# Shaping a minibinder against an HTH arsR-type domain-containing protein

One phenylalanine stands apart at this site on the target, an HTH arsR-type domain-containing protein: it sits in a loop, while most of the site is helical. The binder is a 76-residue minibinder. All structures and binding effects here are computed, not measured, and may be mistaken.

Target sequence: MTKCDDFFRALSDETRQSILKMLERGQMCVCEIVRAFDVSQPTISHHLDILKRAGLIESERKGQNIYYSLNKNWFKECCCDFLSMFECCLDMVKTDKVAEKAKKIKQTARRTKKG

Starting binder: SGFIDFLIDVILKLRKFQKNAKRWSEEAKRAMRAMQKKILAVMKALDEGDEREVRRARREARRAFRELERALERQQ

Predicted starting complex, target first:
Amino acid sequence: MTKCDDFFRALSDETRQSILKMLERGQMCVCEIVRAFDVSQPTISHHLDILKRAGLIESERKGQNIYYSLNKNWFKECCCDFLSMFECCLDMVKTDKVAEKAKKIKQTARRTKKG
Amino acid sequence: SGFIDFLIDVILKLRKFQKNAKRWSEEAKRAMRAMQKKILAVMKALDEGDEREVRRARREARRAFRELERALERQQ
Repeated sequence: MTKCDDFFRALSDETRQSILKMLERGQMCVCEIVRAFDVSQPTISHHLDILKRAGLIESERKGQNIYYSLNKNWFKECCCDFLSMFECCLDMVKTDKVAEKAKKIKQTARRTKKG
Repeated sequence: SGFIDFLIDVILKLRKFQKNAKRWSEEAKRAMRAMQKKILAVMKALDEGDEREVRRARREARRAFRELERALERQQ
């Protein structure tokens, strides 16, 4: 629940929502993101830090630039957890378990990435 | 608009309705369950890399969300 609150707070800003929508198509460097919003780079960097701390995006250095990309699996997990919690509050006890399927997907991905 | 845009919209709007969850009609509860299933279908299509199915499933999920919104509005 604390995790969902941080996730929700990170999504509550219109600029951060727009950044996430842009990153859906692929990774972008800070300069590309700044160009899209017509605001200062420090302002965008602040938003990126908030998103990264919430787990919604990841960064990777490529040469002299830092590239940001969506953490799609974390986003899916938080959405499934939120929907499952909402289902519980509505007494929907006989509905298929969204959380169970999300856990199954997560476990499969972890097994395939063990090195 | 993509799946992230849709999910953001769903999450923010459902947060508003969460305060009134105790008073949801049976119609609204059924619409919620239907929408959950459609969102799971989108996630499955994304995992399989089937972009045509992703687009189809996303449209169905958005339609289900609109039905939920209408059901919630009708009970007010």

That loop residue is target Phe86. Each variant is made from, and compared with, the best design so far. Substitutions always refer to the binder.

## Variant 1

Problem: What does Asp5Glu, in helix 1, do?

Solution: It gives a better predicted binder and is kept. Aspartate forms a salt bridge with target Lys21. Glutamate still lies against that lysine, but trades the bridge for a hydrogen bond from its own backbone to target Glu24. Binder Ile8 shifts from target Leu11 to Lys21, so the longer side chain may help by resettling the helix.

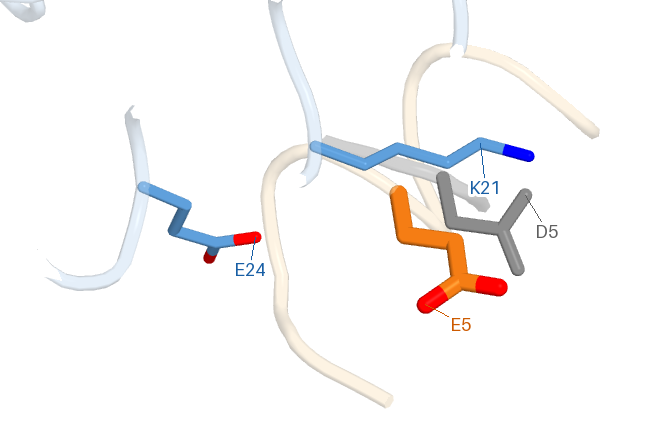
Asp5Glu beside target Lys21 and Glu24, with the old side chain gray, the new one orange and target residues blue. Here and below, any dashes link polar atoms that lie close in one sampled model; a bond that most other predictions lack is treated as absent in the text.

## Variant 2

Problem: How does Leu14Met, in helix 1, fare?

Solution: The result is a poorer predicted binder. Both side chains rest against target Phe82 and Phe86, though binder Glu5 loses its hydrogen bond. Branched leucine may suit these rings better than flexible methionine.

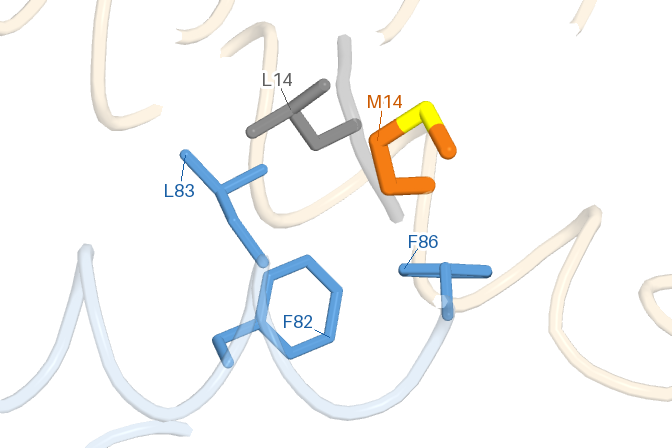
Leu14Met with target Phe82, Leu83 and Phe86.

## Variant 3

Problem: What follows from Lys37Gln, in helix 2?

Solution: Predicted binding is about the same. Lysine has no lasting contact with the target and glutamine only grazes target Asp96, so little seems to be at stake.

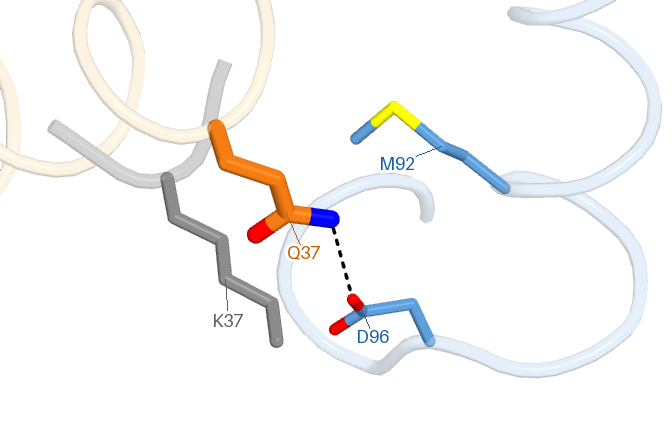
Lys37Gln with target Met92 and Asp96.

## Variant 4

Problem: What is the effect of Gly2Gln + Leu46Arg, just before helix 1 and in helix 2?

Solution: Together they make a poorer predicted binder. Position 2 only brushes target Glu24 either way. Leu46 skims target Lys76, whereas arginine forms a salt bridge with Glu24, and binder Glu5 loses its bond to that residue. Arginine may compete for the glutamate, but neither substitution is tested alone.

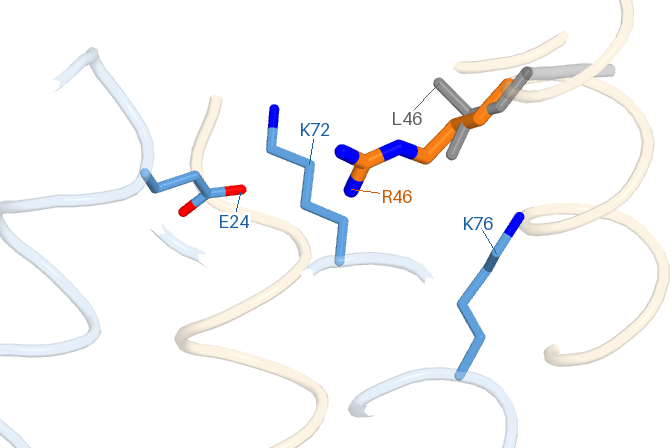
Leu46Arg with target Glu24, Lys72 and Lys76.

## Variant 5

Problem: How does Ile11Phe, in helix 1, compare?

Solution: This variant is a poorer predicted binder. Isoleucine nestles among target Phe7, Phe8, Leu11, Cys79 and Phe82. Phenylalanine keeps all but Leu11, and contacts rearrange elsewhere, with binder Ile8 leaving target Phe75. The ring may be too bulky for this hydrophobic pocket.

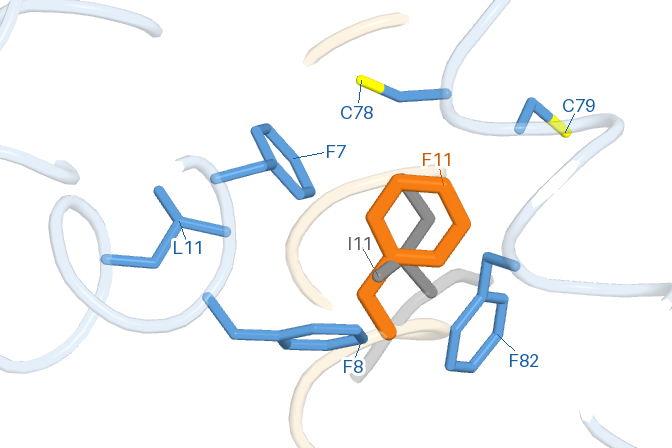
Ile11Phe among target Phe7, Phe8, Leu11, Cys79 and Phe82.

## Variant 6

Problem: What does Ile11Asn do at the same position?

Solution: It yields a much poorer predicted binder. The model can no longer place the binder reliably, so no new contacts can be described. Burying a polar amide in isoleucine's greasy pocket is probably costly. With variant 5, this suggests that both shape and hydrophobicity matter here.

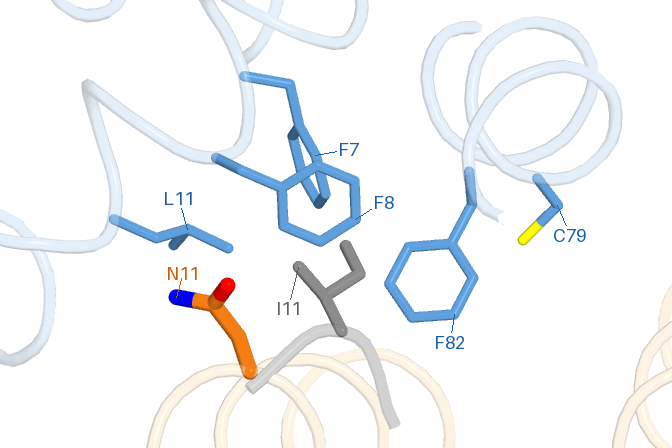
Ile11Asn with target Phe7, Phe8, Leu11, Cys79 and Phe82.

## Variant 7

Problem: How does Lys37Tyr, in helix 2, fare?

Solution: The variant is a comparable predicted binder. Like lysine, tyrosine finds no stable partner on the target, and small shifts elsewhere appear to cancel out.

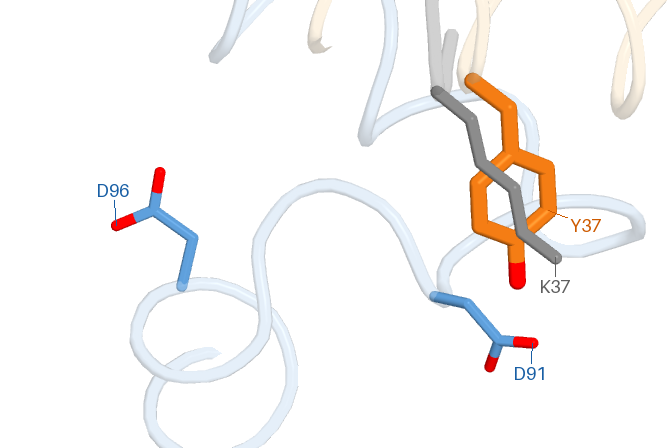
Lys37Tyr with target Asp91 and Asp96.

## Variant 8

Problem: What comes of Arg15Lys, in helix 1?

Solution: Predicted binding hardly changes. Both long, positive side chains lie against target Phe8. Binder Glu5 loses its hydrogen bond here too, which suggests that this loss alone does not explain the earlier setbacks.

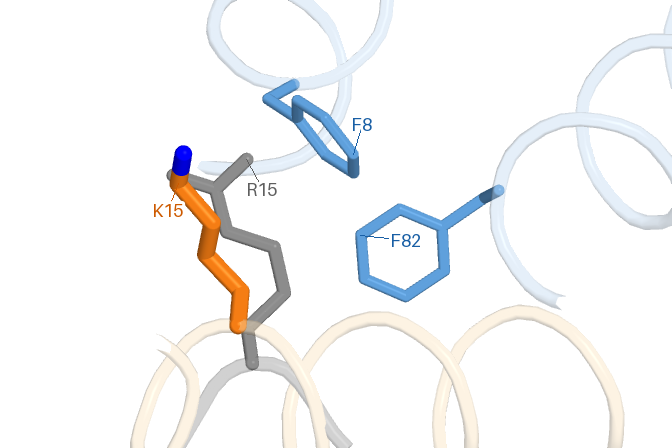
Arg15Lys with target Phe8 and Phe82.

## Variant 9

Problem: What does Gln36Gly + Lys37Arg, in helix 2, do?

Solution: The pair produces a better predicted binder, and both are carried forward. Position 36 only grazes target Leu83 and Met92 before and after, but Arg37 packs against Met92, which lysine does not. The binder shifts, bringing its Val10 onto target Phe82 and its Leu12 onto target Phe8, while its Leu7 and Ile8 leave target Phe75. Glycine may make room and arginine may add packing; their contributions cannot be separated.

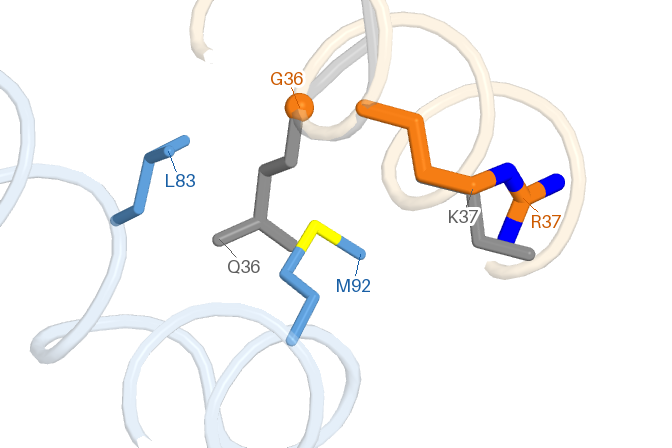
Gln36Gly + Lys37Arg with target Leu83 and Met92, the old binder laid onto the new pose.

## Variant 10

Problem: How does Ile4Glu + Met43His, in helices 1 and 2, compare?

Solution: A much poorer predicted binder results. Ile4 packs against target Leu20, Glu24, Leu70 and Phe75, and its backbone bonds to Glu24. Glutamate keeps only Phe75 and adds target Lys72. Met43 touches target Lys76 and Cys79; histidine stays against Lys76 and hydrogen-bonds to its backbone, but leaves Cys79. A charge in Ile4's largely nonpolar patch is a plausible cause, though either substitution could contribute.

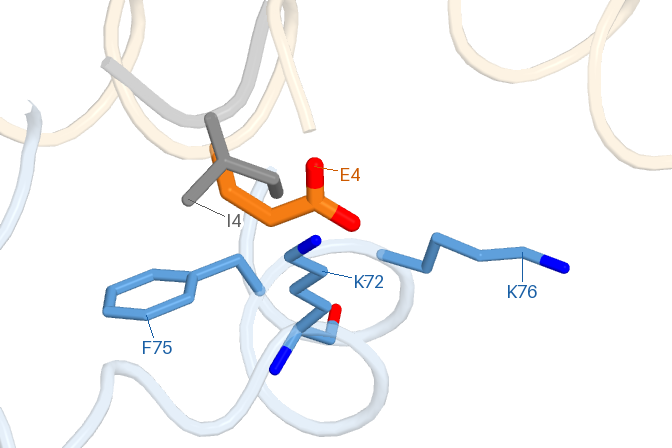
Ile4Glu with target Lys72, Phe75 and Lys76, the old binder laid onto the new pose.

## Variant 11

Problem: What follows from Arg37Leu + Leu40Ala, both in helix 2?

Solution: They give a poorer predicted binder. Arg37 rests on target Met92, and Leu40 on target Leu83, Met92 and Asp96. Neither replacement holds a contact, and the binder shifts. Losing this packing probably explains the decline, although the blame cannot be divided.

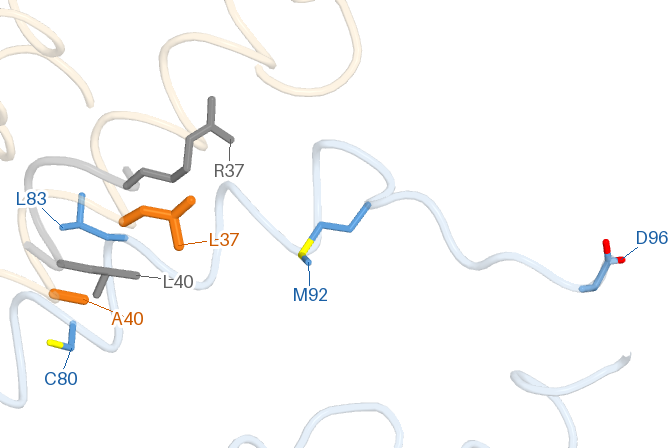
Arg37Leu + Leu40Ala with target Cys80, Leu83, Met92 and Asp96.

## Variant 12

Problem: What is the effect of Met43Phe, in helix 2?

Solution: This is a better predicted binder and becomes the best design so far. Phenylalanine retains methionine's contacts with target Lys76 and Cys79 and also reaches target Phe75, which binder Leu7 regains. The broad nonpolar ring seems to fill this spot better, despite some packing lost elsewhere.

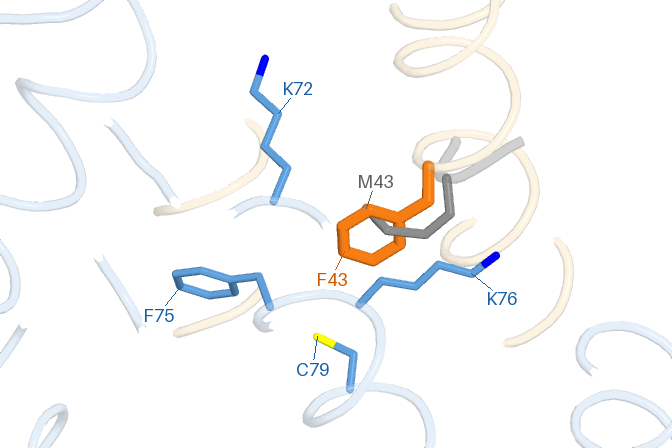
Met43Phe with target Lys72, Phe75, Lys76 and Cys79.

## Variant 13

Problem: How does Arg15Tyr, in helix 1, fare?

Solution: It leaves predicted binding about level. Arginine by now only brushes target Phe8 and Phe82. Tyrosine packs against target Phe8 and Met85 and hydrogen-bonds to the target's Asp5. The contacts do not explain why this brings no gain.

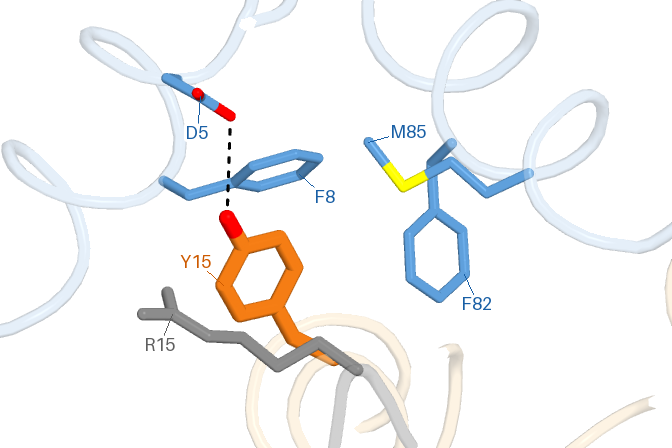
Arg15Tyr with target Asp5, Phe8, Phe82 and Met85.

## Variant 14

Problem: What does Lys22Gln, in the loop between helices 1 and 2, do?

Solution: The variant is an essentially equal predicted binder. Lysine only skims target Glu87 and glutamine has no lasting contact, so the opposite charges probably contribute little.

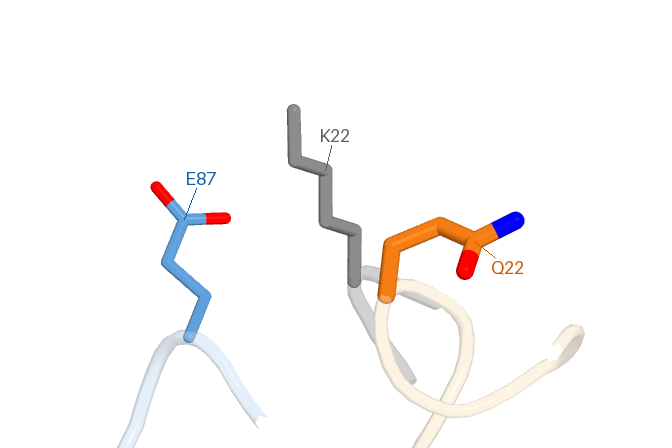
Lys22Gln with target Glu87.

## Variant 15

Problem: How does Ala21Tyr, in the same loop, compare?

Solution: It makes a poorer predicted binder. Alanine touches target Phe86. Tyrosine keeps that contact, adds target Glu87 and Cys88, and hydrogen-bonds to their backbones. However, binder Ile11 loses target Phe7 and binder Leu40 loses target Leu83. Despite other gains, accommodating the ring may disturb the central packing.

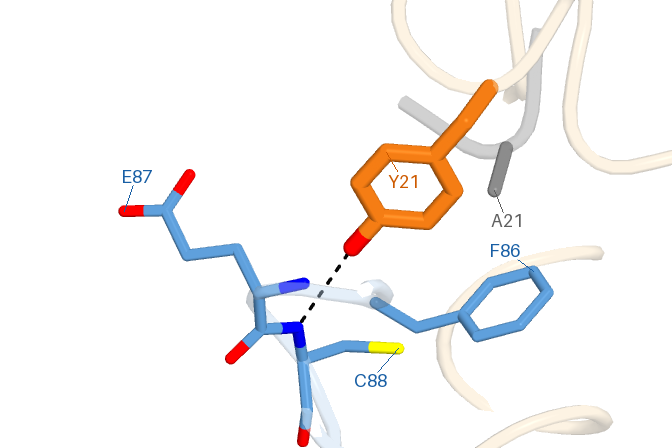
Ala21Tyr with target Phe86, Glu87 and Cys88.

## Variant 16

Problem: What comes of Phe3His, at the start of helix 1?

Solution: The outcome is a better predicted binder, and histidine stays. Both residues bond to target Glu24 through their backbone, so the direct contact does not explain the gain. Helix 1 may sit better: its Ile8, Ile11 and Leu12 pick up target Phe75, Cys79 and Phe8 respectively, although its Leu7 leaves Cys79.

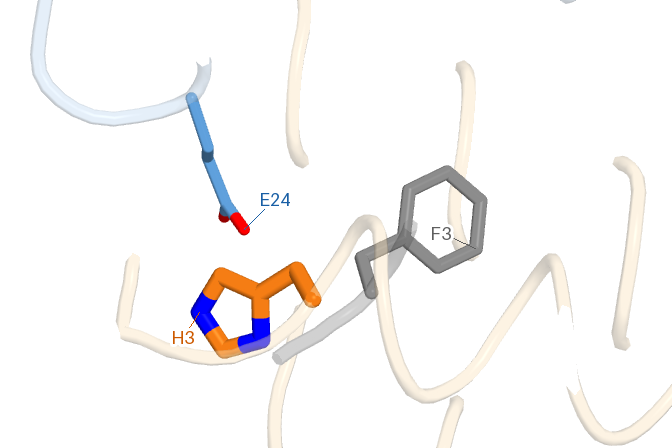
Phe3His with target Glu24.

## The best design

Variant 16 is the best overall and a much better predicted binder than the start, with a confidently modelled interface. It carries Phe3His + Asp5Glu + Gln36Gly + Lys37Arg + Met43Phe.

Final binder: SGHIEFLIDVILKLRKFQKNAKRWSEEAKRAMRAMGRKILAVFKALDEGDEREVRRARREARRAFRELERALERQQ

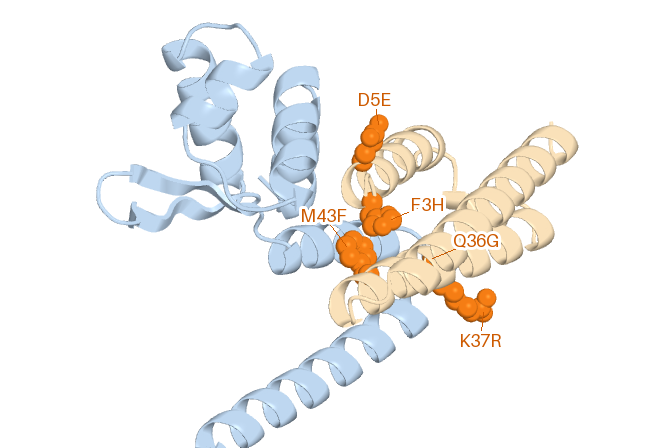
The final complex, with the target pale blue, the binder pale orange and side chains that differ from the start as orange spheres.

## What this target wants

The predictions favor well-fitted nonpolar side chains along both helices. In binder helix 1, that means isoleucine at 11 near target Phe8, Cys79 and Phe82, leucine at 14 against target Phe82, and probably isoleucine at 4 against target Leu70 and Phe75. In helix 2, they favor phenylalanine at 43 against target Phe75 and Cys79. Gly36, Arg37 and Leu40 are favored as a set, facing target Leu83 and Met92.

At the polar edge, the predictions prefer histidine at binder position 3, where the backbone bonds to target Glu24, and glutamate at 5, which forms a salt bridge with target Lys21 in the final model. Binder positions 15 and 22 tolerate the replacements tried.

The predictions argue against a polar or bulky residue at binder position 11, methionine at 14 and a large ring at 21. Judging from paired substitutions, they also disfavor a charge at 4, arginine at 46 and trimming both 37 and 40. An extra hydrogen bond or salt bridge is no guarantee of better predicted binding.